The surface this nanobody covers is made of helices, strands and loops, with hydrophobic side chains lying among charged ones. It belongs to the target, a SPOR domain-containing protein from a Peptococcaceae bacterium. All structures and binding effects described here are computed, not measured.

Target sequence: MADWINGPCFYVSCVDGDKFVLLAGPFRTHQEALDLVDKAAKLACKLDRKAAFYSFGTVKMADGHKQGILNKYLGV

Starting nanobody: EVKLVESGGGLVQPGGSLRLSCAASGSISSLAIVGWYRQTPGKQRDLVADIIITGDTAYGDSVKGRFTISRDNTKNTVYLQMNSLKPEDTAVYYCYGFSFSRGPYWGQGTQVTVSS

Predicted structure:
């Protein structure tokens, strides 16, 4: 089942220089994304040792047609 | 960079089994996620199964219990064991991988046909 949102939404993201990855989402509220930042960051660090140097946070997007790459493994 | 090549597709009768292999040209351990998607004509690619570097797996609802994904880092290969095949499993099966440094990688696909 595709869990997409038509309209503004939030994701957990990570940034390394110019590289930008949507880790989890879409979520309808900012708080939903915020609540998963730590869990998503910990998982990313298990998957890539360089992730300790990435910036993890949230981002507001115009729509939620993309799925976060780690959704299945974060229970979302 | 990593190049992914599938093998093991073919024609099989309903109830039969196939084992797909995906060989990586670079180190498969550099891919945070590796797995399999499938596509029928006119439809989007659907998740079949994937496995992350920690060993955790995820399966599409229609294949859970029948298909098993595994990876062998020493052989630089990911496998999809497909049991109890149904005509609905007929599709092109794509190996895929994801790295944080480059994003997604896709194989060229291998045809699986389940027919009497």
């Amino acid at each position: 089942m595709a869990d997409w949102i038509n309209g503004p939404c939030f994701y957990v993201s990570c940034v390394d220089g110019d590289k930008f990855v949507l880790l989890a989402g879409p979520f309808r509220t900012h708080q939903e994304a915020l609540d998963l930042v730590d869990k998503a960051a910990k998982l990313a660090c298990k998957l890539d040792r360089k992730a300790a140097f990435y910036s993890f946070g949230t981002v507001k997007m115009a729509d939620g047609h993309k799925q976060g790459i780690l959704n299945k493994y974060l229970g979302v | 960079e990593v190049k992914l090549v599938e093998s093991g597709g073919g024609l099989v009768q309903p109830g039969g089994s196939l084992r797909l292999s995906c060989a990586a040209s670079g180190s498969i351990s550099s891919l945070a996620i590796v797995g399999w998607y499938r596509q029928t004509p006119g439809k989007q690619r659907d998740l079949v199964a994937d496995i992350i570097i920690t060993g955790d797996t995820a399966y599409g609802d229609s294949v859970k219990g029948r298909f098993t994904i595994s990876r062998d880092n020493t052989k630089n290969t990911v496998y999809l064991q497909m049991n109890s095949l149904k005509p609905e499993d007929t599709a092109v099966y794509y190996c895929y991988g994801f790295s944080f440094s480059r994003g997604p990688y896709w194989g060229q696909g291998t045809q699986v046909t389940v027919s009497s």

Numbering runs sequentially along each chain rather than by an antibody scheme. Each candidate is made from the current lead and compared with it, beginning with the starting nanobody.

## Candidate 1: Y96→K and F100→P

Problem: In the binder's CDR3, Y96 has no steady target contact, while F100 nestles among target C14, V21, L23, A44, D48 and Y54. Would the Y96→K, F100→P variant be predicted to bind more strongly or more weakly?

Solution: Much more weakly, it seems, and no reliable pose emerges. Proline probably cannot fill the phenyl ring's pocket, but the lysine may also contribute. The lead stays.

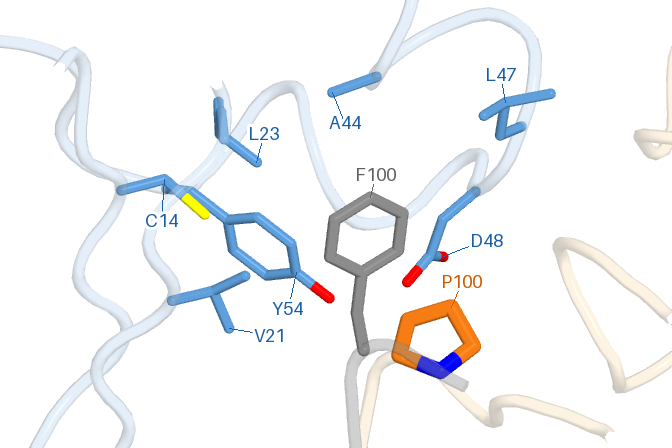
F100→P laid onto the earlier design's pose, with the old side chain gray, the new one orange and target residues, including C14, V21, L23 and Y54, blue. The close-ups each come from a single predicted structure, whose polar contacts are dashed; the description keeps to bonds found in a majority of the models.

## Candidate 2: I52→V and Y96→F

Problem: Binder I52, in CDR2, rests against target L47 and Y73; Y96 has no lasting partner. Are I52→V and Y96→F likely to make the binder stickier?

Solution: No, predicted binding is about unchanged, so neither is kept. V52 retains both contacts, F96 reaches target I69, and binder T54 picks up target L47. Both replacements conserve the side chain's character, which may explain the tolerance.

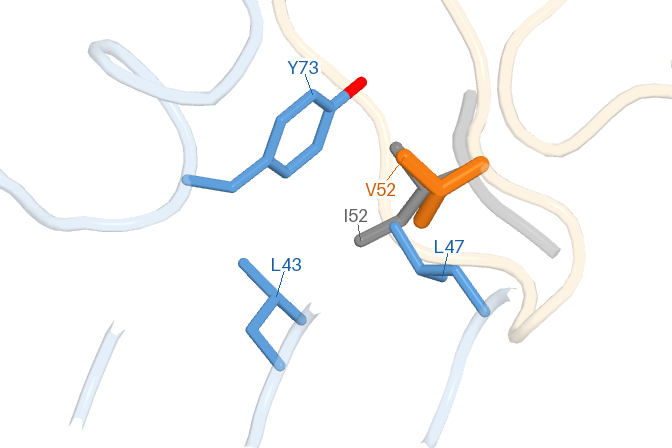
I52→V beside target L43, L47 and Y73.

## Candidate 3: I52→P and I53→L

Problem: Binder I52 touches target L47 and Y73, and its neighbour I53 also leans on target L47. Do I52→P and I53→L affect modelled binding?

Solution: They seem to: it weakens, and the pose becomes uncertain. Proline restricts the backbone and may distort CDR2, though this pair cannot separate the two effects. Both are dropped.

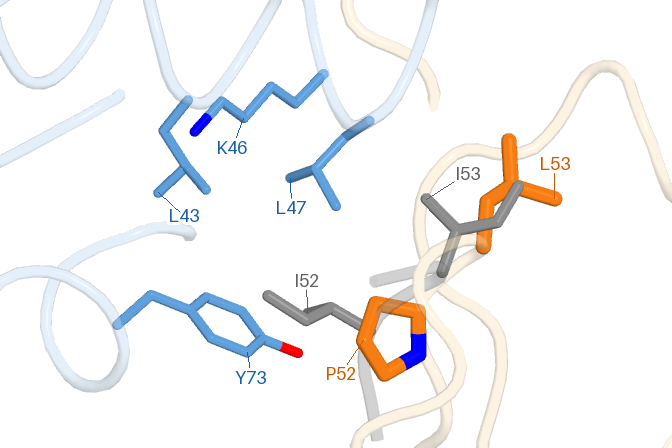
I52→P and I53→L near target L43, K46, L47 and Y73.

## Candidate 4: I33→Y and F100→G

Problem: Binder I33, in CDR1, meets target I69, and F100 occupies the pocket around target C14, L23 and Y54. Will I33→Y and F100→G let the modelled binder engage more strongly?

Solution: No, far less strongly in the prediction, with no dependable pose. Glycine would empty the pocket, and tyrosine may crowd target I69; either could be responsible. The lead is unchanged.

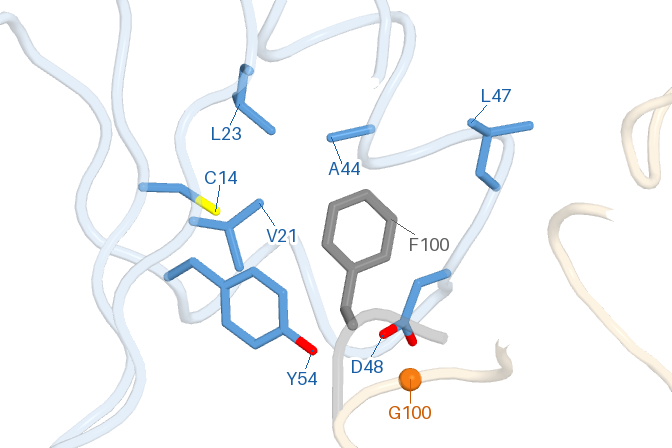
F100→G laid onto the earlier design's pose, among target C14, V21, L23, A44 and Y54.

## Candidate 5: Y96→V

Problem: Say we engineer Y96→V alone into the binder, at a position without steady target contact. Gain, loss, or no real change in predicted binding?

Solution: A large predicted loss, with no convincing pose, so tyrosine stays. Direct contacts do not explain it. Since the phenylalanine candidate holds up and the lysine and valine candidates do not, an aromatic ring here may support the shape of CDR3.

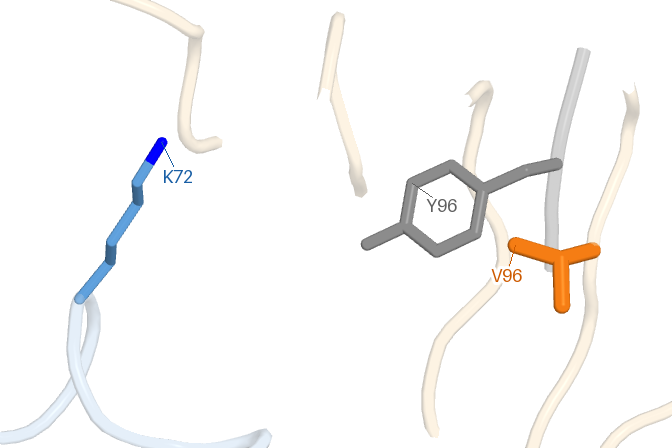
Y96→V with target K72.

## Candidate 6: I33→W

Problem: Binder I33 lies against target I69. Is modelled complex formation favoured or disfavoured by I33→W?

Solution: Strongly disfavoured, the model suggests, and it cannot place the binder with confidence. The indole is probably too large for this spot, a reading that also fits the earlier tyrosine candidate. Isoleucine stays.

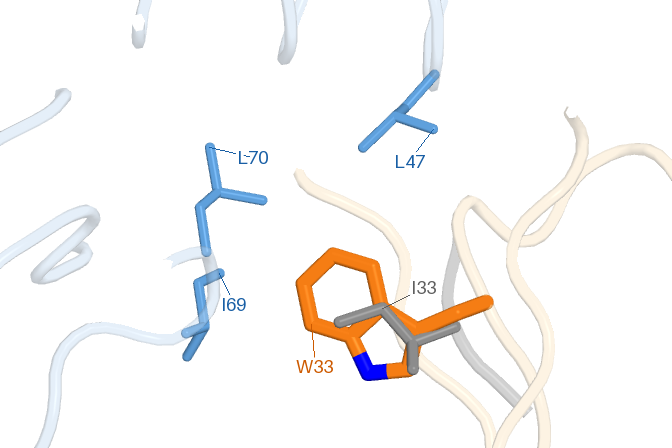
I33→W near target L47, I69 and L70.

## Candidate 7: D50→W

Problem: Binder D50, in CDR2, forms a salt bridge with target K72 and both touches and hydrogen-bonds to target Y73, with one bond involving backbone. Would the D50→W variant be a stronger or a weaker predicted binder?

Solution: Much weaker, it seems, and without a trustworthy pose. Tryptophan removes the charge and adds considerable bulk, which plausibly obstructs the approach to target K72 and Y73. It is not adopted.

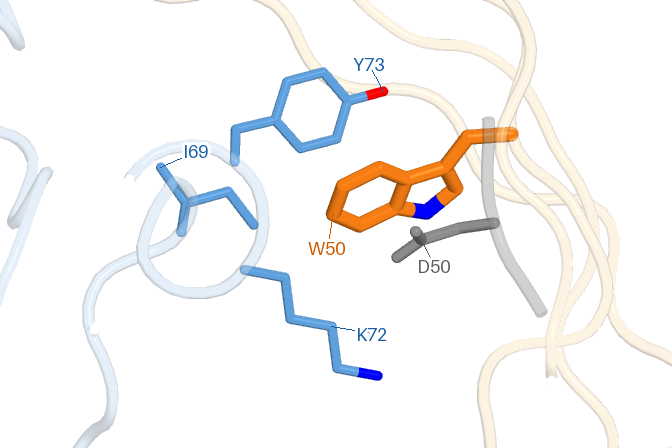
D50→W beside target I69, K72 and Y73.

## Candidate 8: S101→A

Problem: Binder S101, in CDR3, makes a backbone hydrogen bond with target K19. Is S101→A likely to make the binder stickier?

Solution: No, predicted binding is essentially unchanged. A101 makes the same bond, which suggests the serine hydroxyl is dispensable. The lead keeps serine.

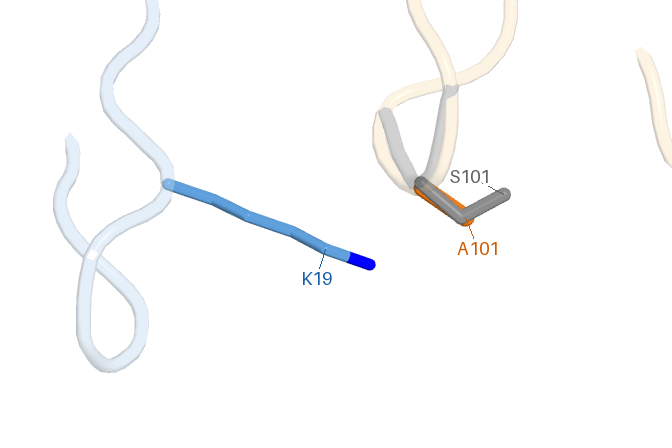
S101→A next to target K19.

## Candidate 9: T57→V

Problem: Binder T57, in CDR2, only grazes target Y73. Does T57→V affect computed binding?

Solution: It doesn't appear to. Valine has nearly the same shape and grazes Y73 just as lightly, so exchanging a hydroxyl for a methyl probably matters little at this edge. The lead stands.

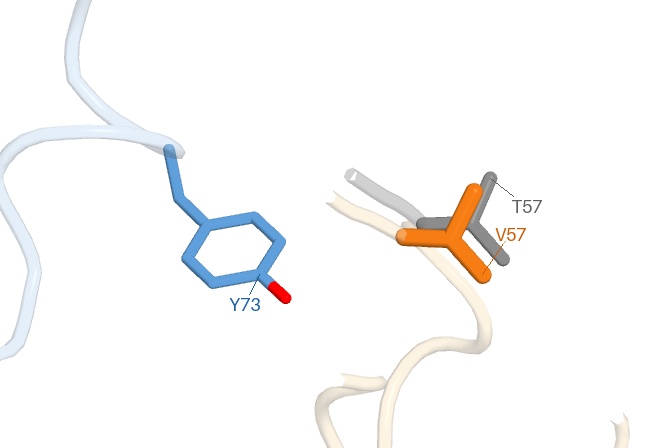
T57→V next to target Y73.

## Candidate 10: I53→L and D56→I

Problem: In CDR2, binder I53 contacts target L47 and D56 contacts target Y73. Will I53→L and D56→I let the modelled binder engage more strongly?

Solution: No, about as strongly by prediction, and neither is carried forward. Each new residue keeps its predecessor's partner, so position 56 seems not to need a charge. Tolerance of L53 here also points toward proline as the trouble in candidate 3.

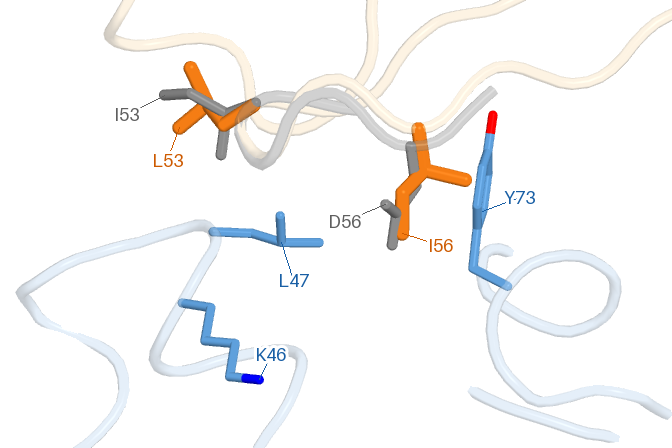
I53→L and D56→I near target K46, L47 and Y73.

## Candidate 11: I52→L

Problem: Binder I52 sits against target L47 and Y73. Say we engineer in I52→L: gain, loss, or no real change in predicted binding?

Solution: A large predicted gain, and this becomes the current lead. L52 has the same partners, but its surroundings shift. Binder A58 gains a backbone hydrogen bond with target Y73, framework D61 takes over from D50 in the salt bridge to target K72, and binder A32 eases off target L47.

Leucine branches one carbon farther from the backbone than isoleucine or valine, which may let CDR2 seat better on this hydrophobic patch.

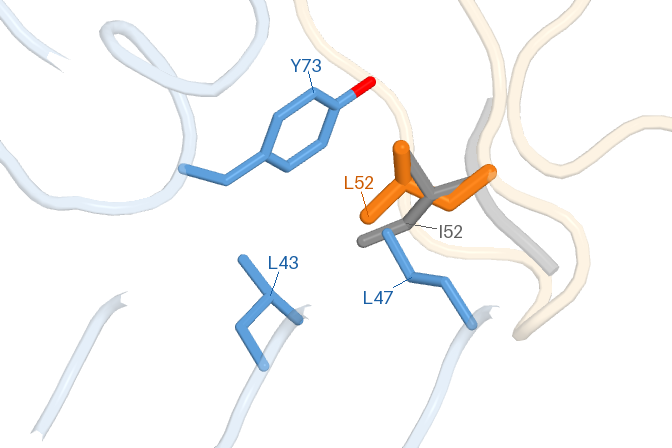
I52→L beside target L43, L47 and Y73.

## Candidate 12: A32→V and D50→L

Problem: Binder A32, in CDR1, now only brushes target L47, while D50 still touches and hydrogen-bonds to target Y73. Is modelled complex formation favoured or disfavoured by A32→V and D50→L?

Solution: Disfavoured in the prediction, so both are discarded. V32 presses on target L47, and L50 keeps its contact and backbone bond with Y73 but loses the other hydrogen bond. The binder's other backbone bond to Y73 moves from A58 to D56, and F100 loses contact with target L47. Added bulk at either position may nudge the binder out of its seat.

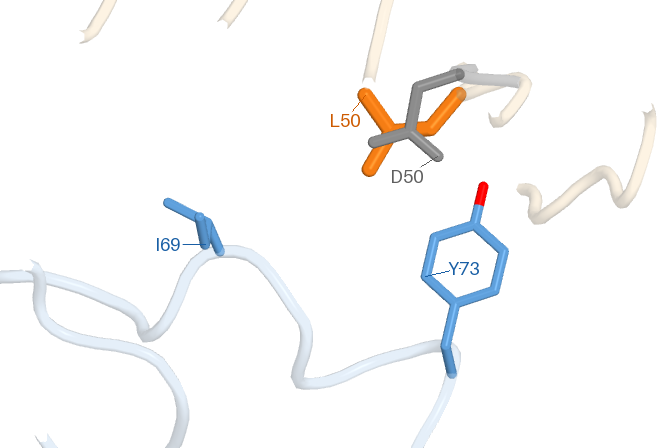
D50→L near target I69 and Y73.

## Candidate 13: A58→M

Problem: Binder A58, in CDR2, lies against target K72 and Y73, with a backbone hydrogen bond to the latter. Would the A58→M variant be a stronger or a weaker predicted binder?

Solution: Weaker, it seems. M58 preserves those contacts, but binder D56 loses target Y73 and the salt bridge from binder D61 to target K72 disappears. The longer side chain probably disturbs its neighbours, and alanine stays.

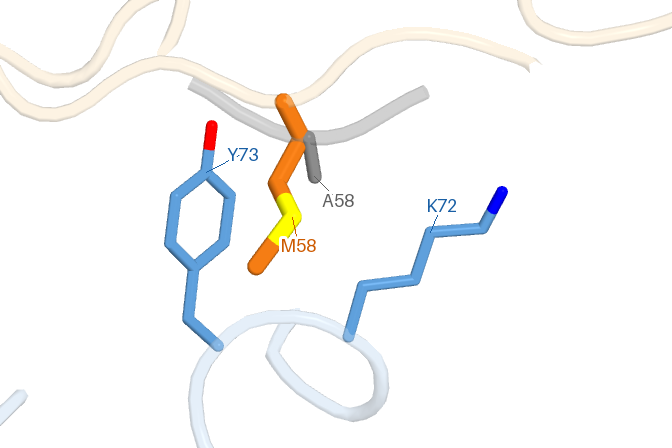
A58→M beside target K72 and Y73.

## Candidate 14: D50→G and T54→I

Problem: Binder D50 touches and hydrogen-bonds to target Y73, and T54, also in CDR2, skims target K46 and L47. Are D50→G and T54→I likely to make the binder stickier?

Solution: Yes, it is predicted to be stickier, and both join L52 in the current lead. I54 settles onto target K46 and L47, and binder A32 regains target L47. G50 hardly reaches target Y73, which also loses its contact with binder D56 and its backbone bond with A58.

Isoleucine suits the leucine and the hydrocarbon stem of the lysine, while glycine may relieve crowding. This candidate alone cannot divide the credit.

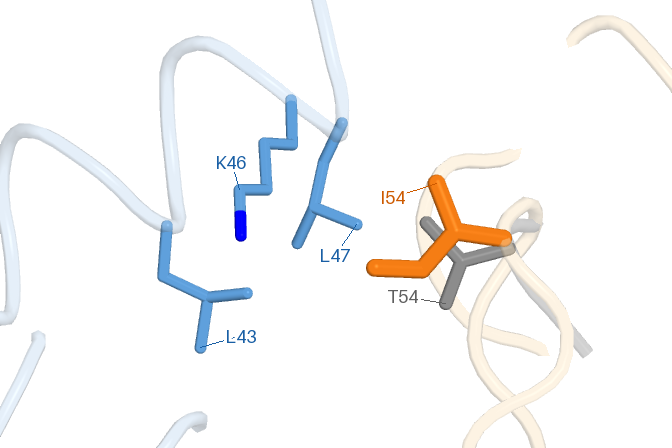
T54→I beside target L43, K46 and L47.

## Candidate 15: I28→L

Problem: Binder I28, in CDR1, makes no steady contact with the target. Does I28→L affect computed binding?

Solution: It doesn't appear to. L28 also lacks a steady partner, so this mild exchange probably goes unnoticed at the interface. It is not kept.

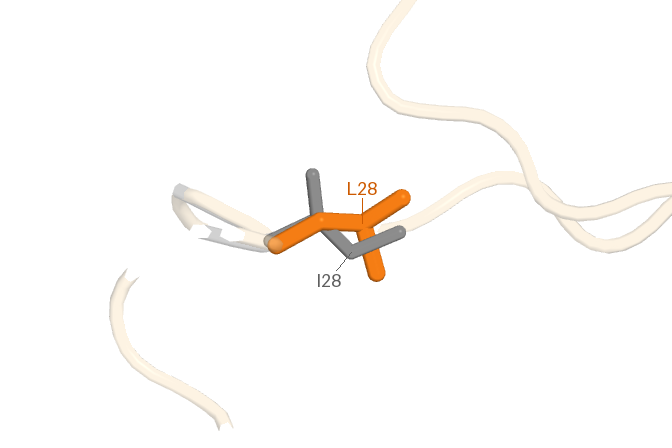
I28→L, with no target residue close enough to be drawn.

## Candidate 16: I54→N

Problem: Binder I54 rests on target K46 and L47. Will I54→N let the modelled binder engage more strongly?

Solution: No, less strongly by prediction, so isoleucine stays. N54 keeps target L47 but loses K46, and binder A32 slips off target L47. A polar amide probably covers this patch less well, supporting the idea that I54 contributes to the gain in candidate 14.

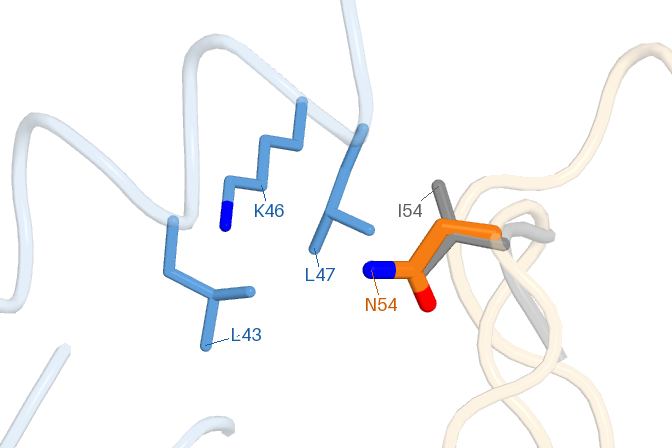
I54→N near target L43, K46 and L47.

## Candidate 17: R102→S

Problem: Binder R102, in CDR3, has no lasting target contact. Say we engineer in R102→S: gain, loss, or no real change in predicted binding?

Solution: No real change is predicted. Serine finds no steady partner either, suggesting that neither length nor positive charge matters much here. The lead keeps arginine.

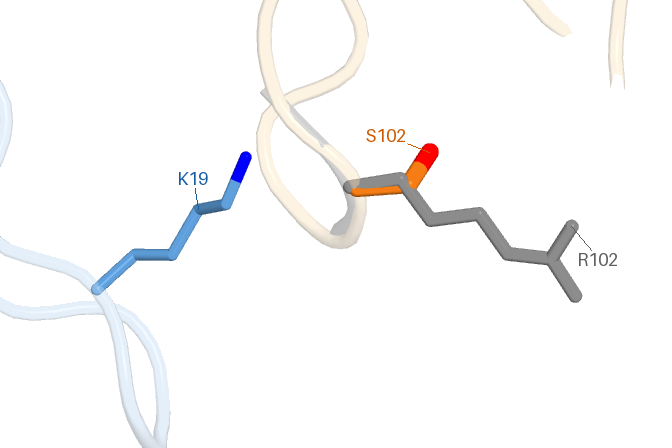
R102→S with target K19.

## Candidate 18: T57→M and F100→V

Problem: Binder T57 lightly touches target Y73, while F100 sits among target C14, L23, A44, L47, D48 and Y54. Is modelled complex formation favoured or disfavoured by T57→M and F100→V?

Solution: Strongly disfavoured in the prediction, with no reliable pose, and the lead stands. Valine is hydrophobic but probably too small for the pocket, although an effect of methionine cannot be excluded.

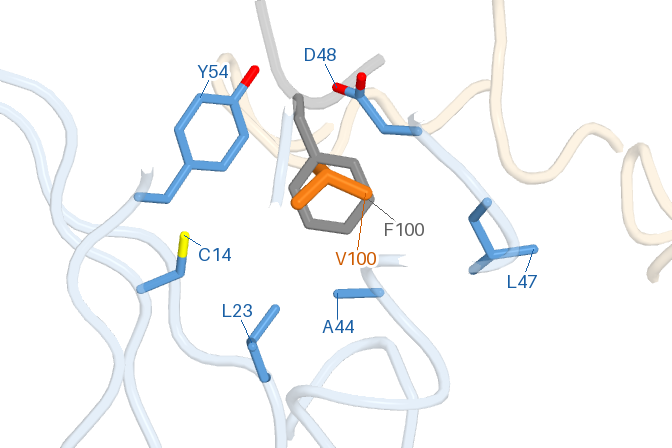
F100→V among target C14, L23, A44, L47, D48 and Y54.

## The resulting design

The best design overall is candidate 14, carrying D50→G, I52→L and T54→I. It is predicted to bind far better than the starting nanobody, and its modelled interface is moderately confident.

Final sequence: EVKLVESGGGLVQPGGSLRLSCAASGSISSLAIVGWYRQTPGKQRDLVAGILIIGDTAYGDSVKGRFTISRDNTKNTVYLQMNSLKPEDTAVYYCYGFSFSRGPYWGQGTQVTVSS

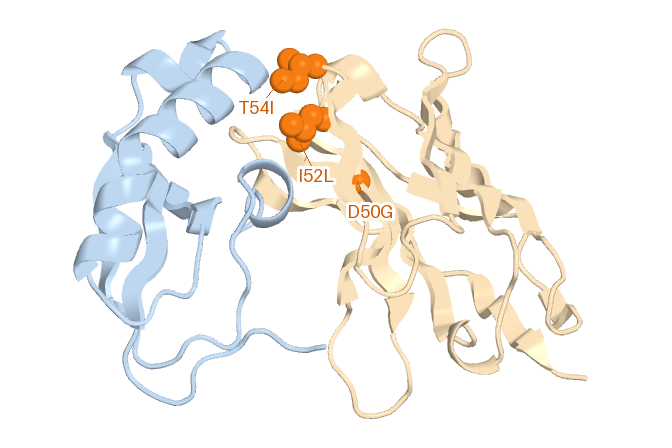
The whole final complex, with the target pale blue, the binder pale orange and the side chains that differ from the start as orange spheres.

## What this target wants

The predictions favour aliphatic cover for the target's helical K46, L47 and Y73, supplied by binder L52, I53 and I54 with help from A32. Leucine at 52 gives the clearest predicted gain, and isoleucine does better than asparagine at 54.

They also favour keeping binder F100 in the pocket formed by target C14, L23, A44, L47, D48 and Y54. Every candidate with a smaller residue there fares far worse, though each carries a second replacement. Nearby, binder F98 covers target V21 and I69, I33 meets I69, and position 101 makes a backbone bond with target K19. An aromatic residue at binder position 96 seems important despite little direct contact.

Around target K72 and Y73, the best model has small binder residues, G50 and A58, while the binder's framework L47 touches K72 and D61 pairs with its charge. The predictions argue against bulk at binder positions 33, 50 and 58, and probably against proline at 52. The mild replacements at 28, 57 and 101, and serine at 102, offer no predicted benefit.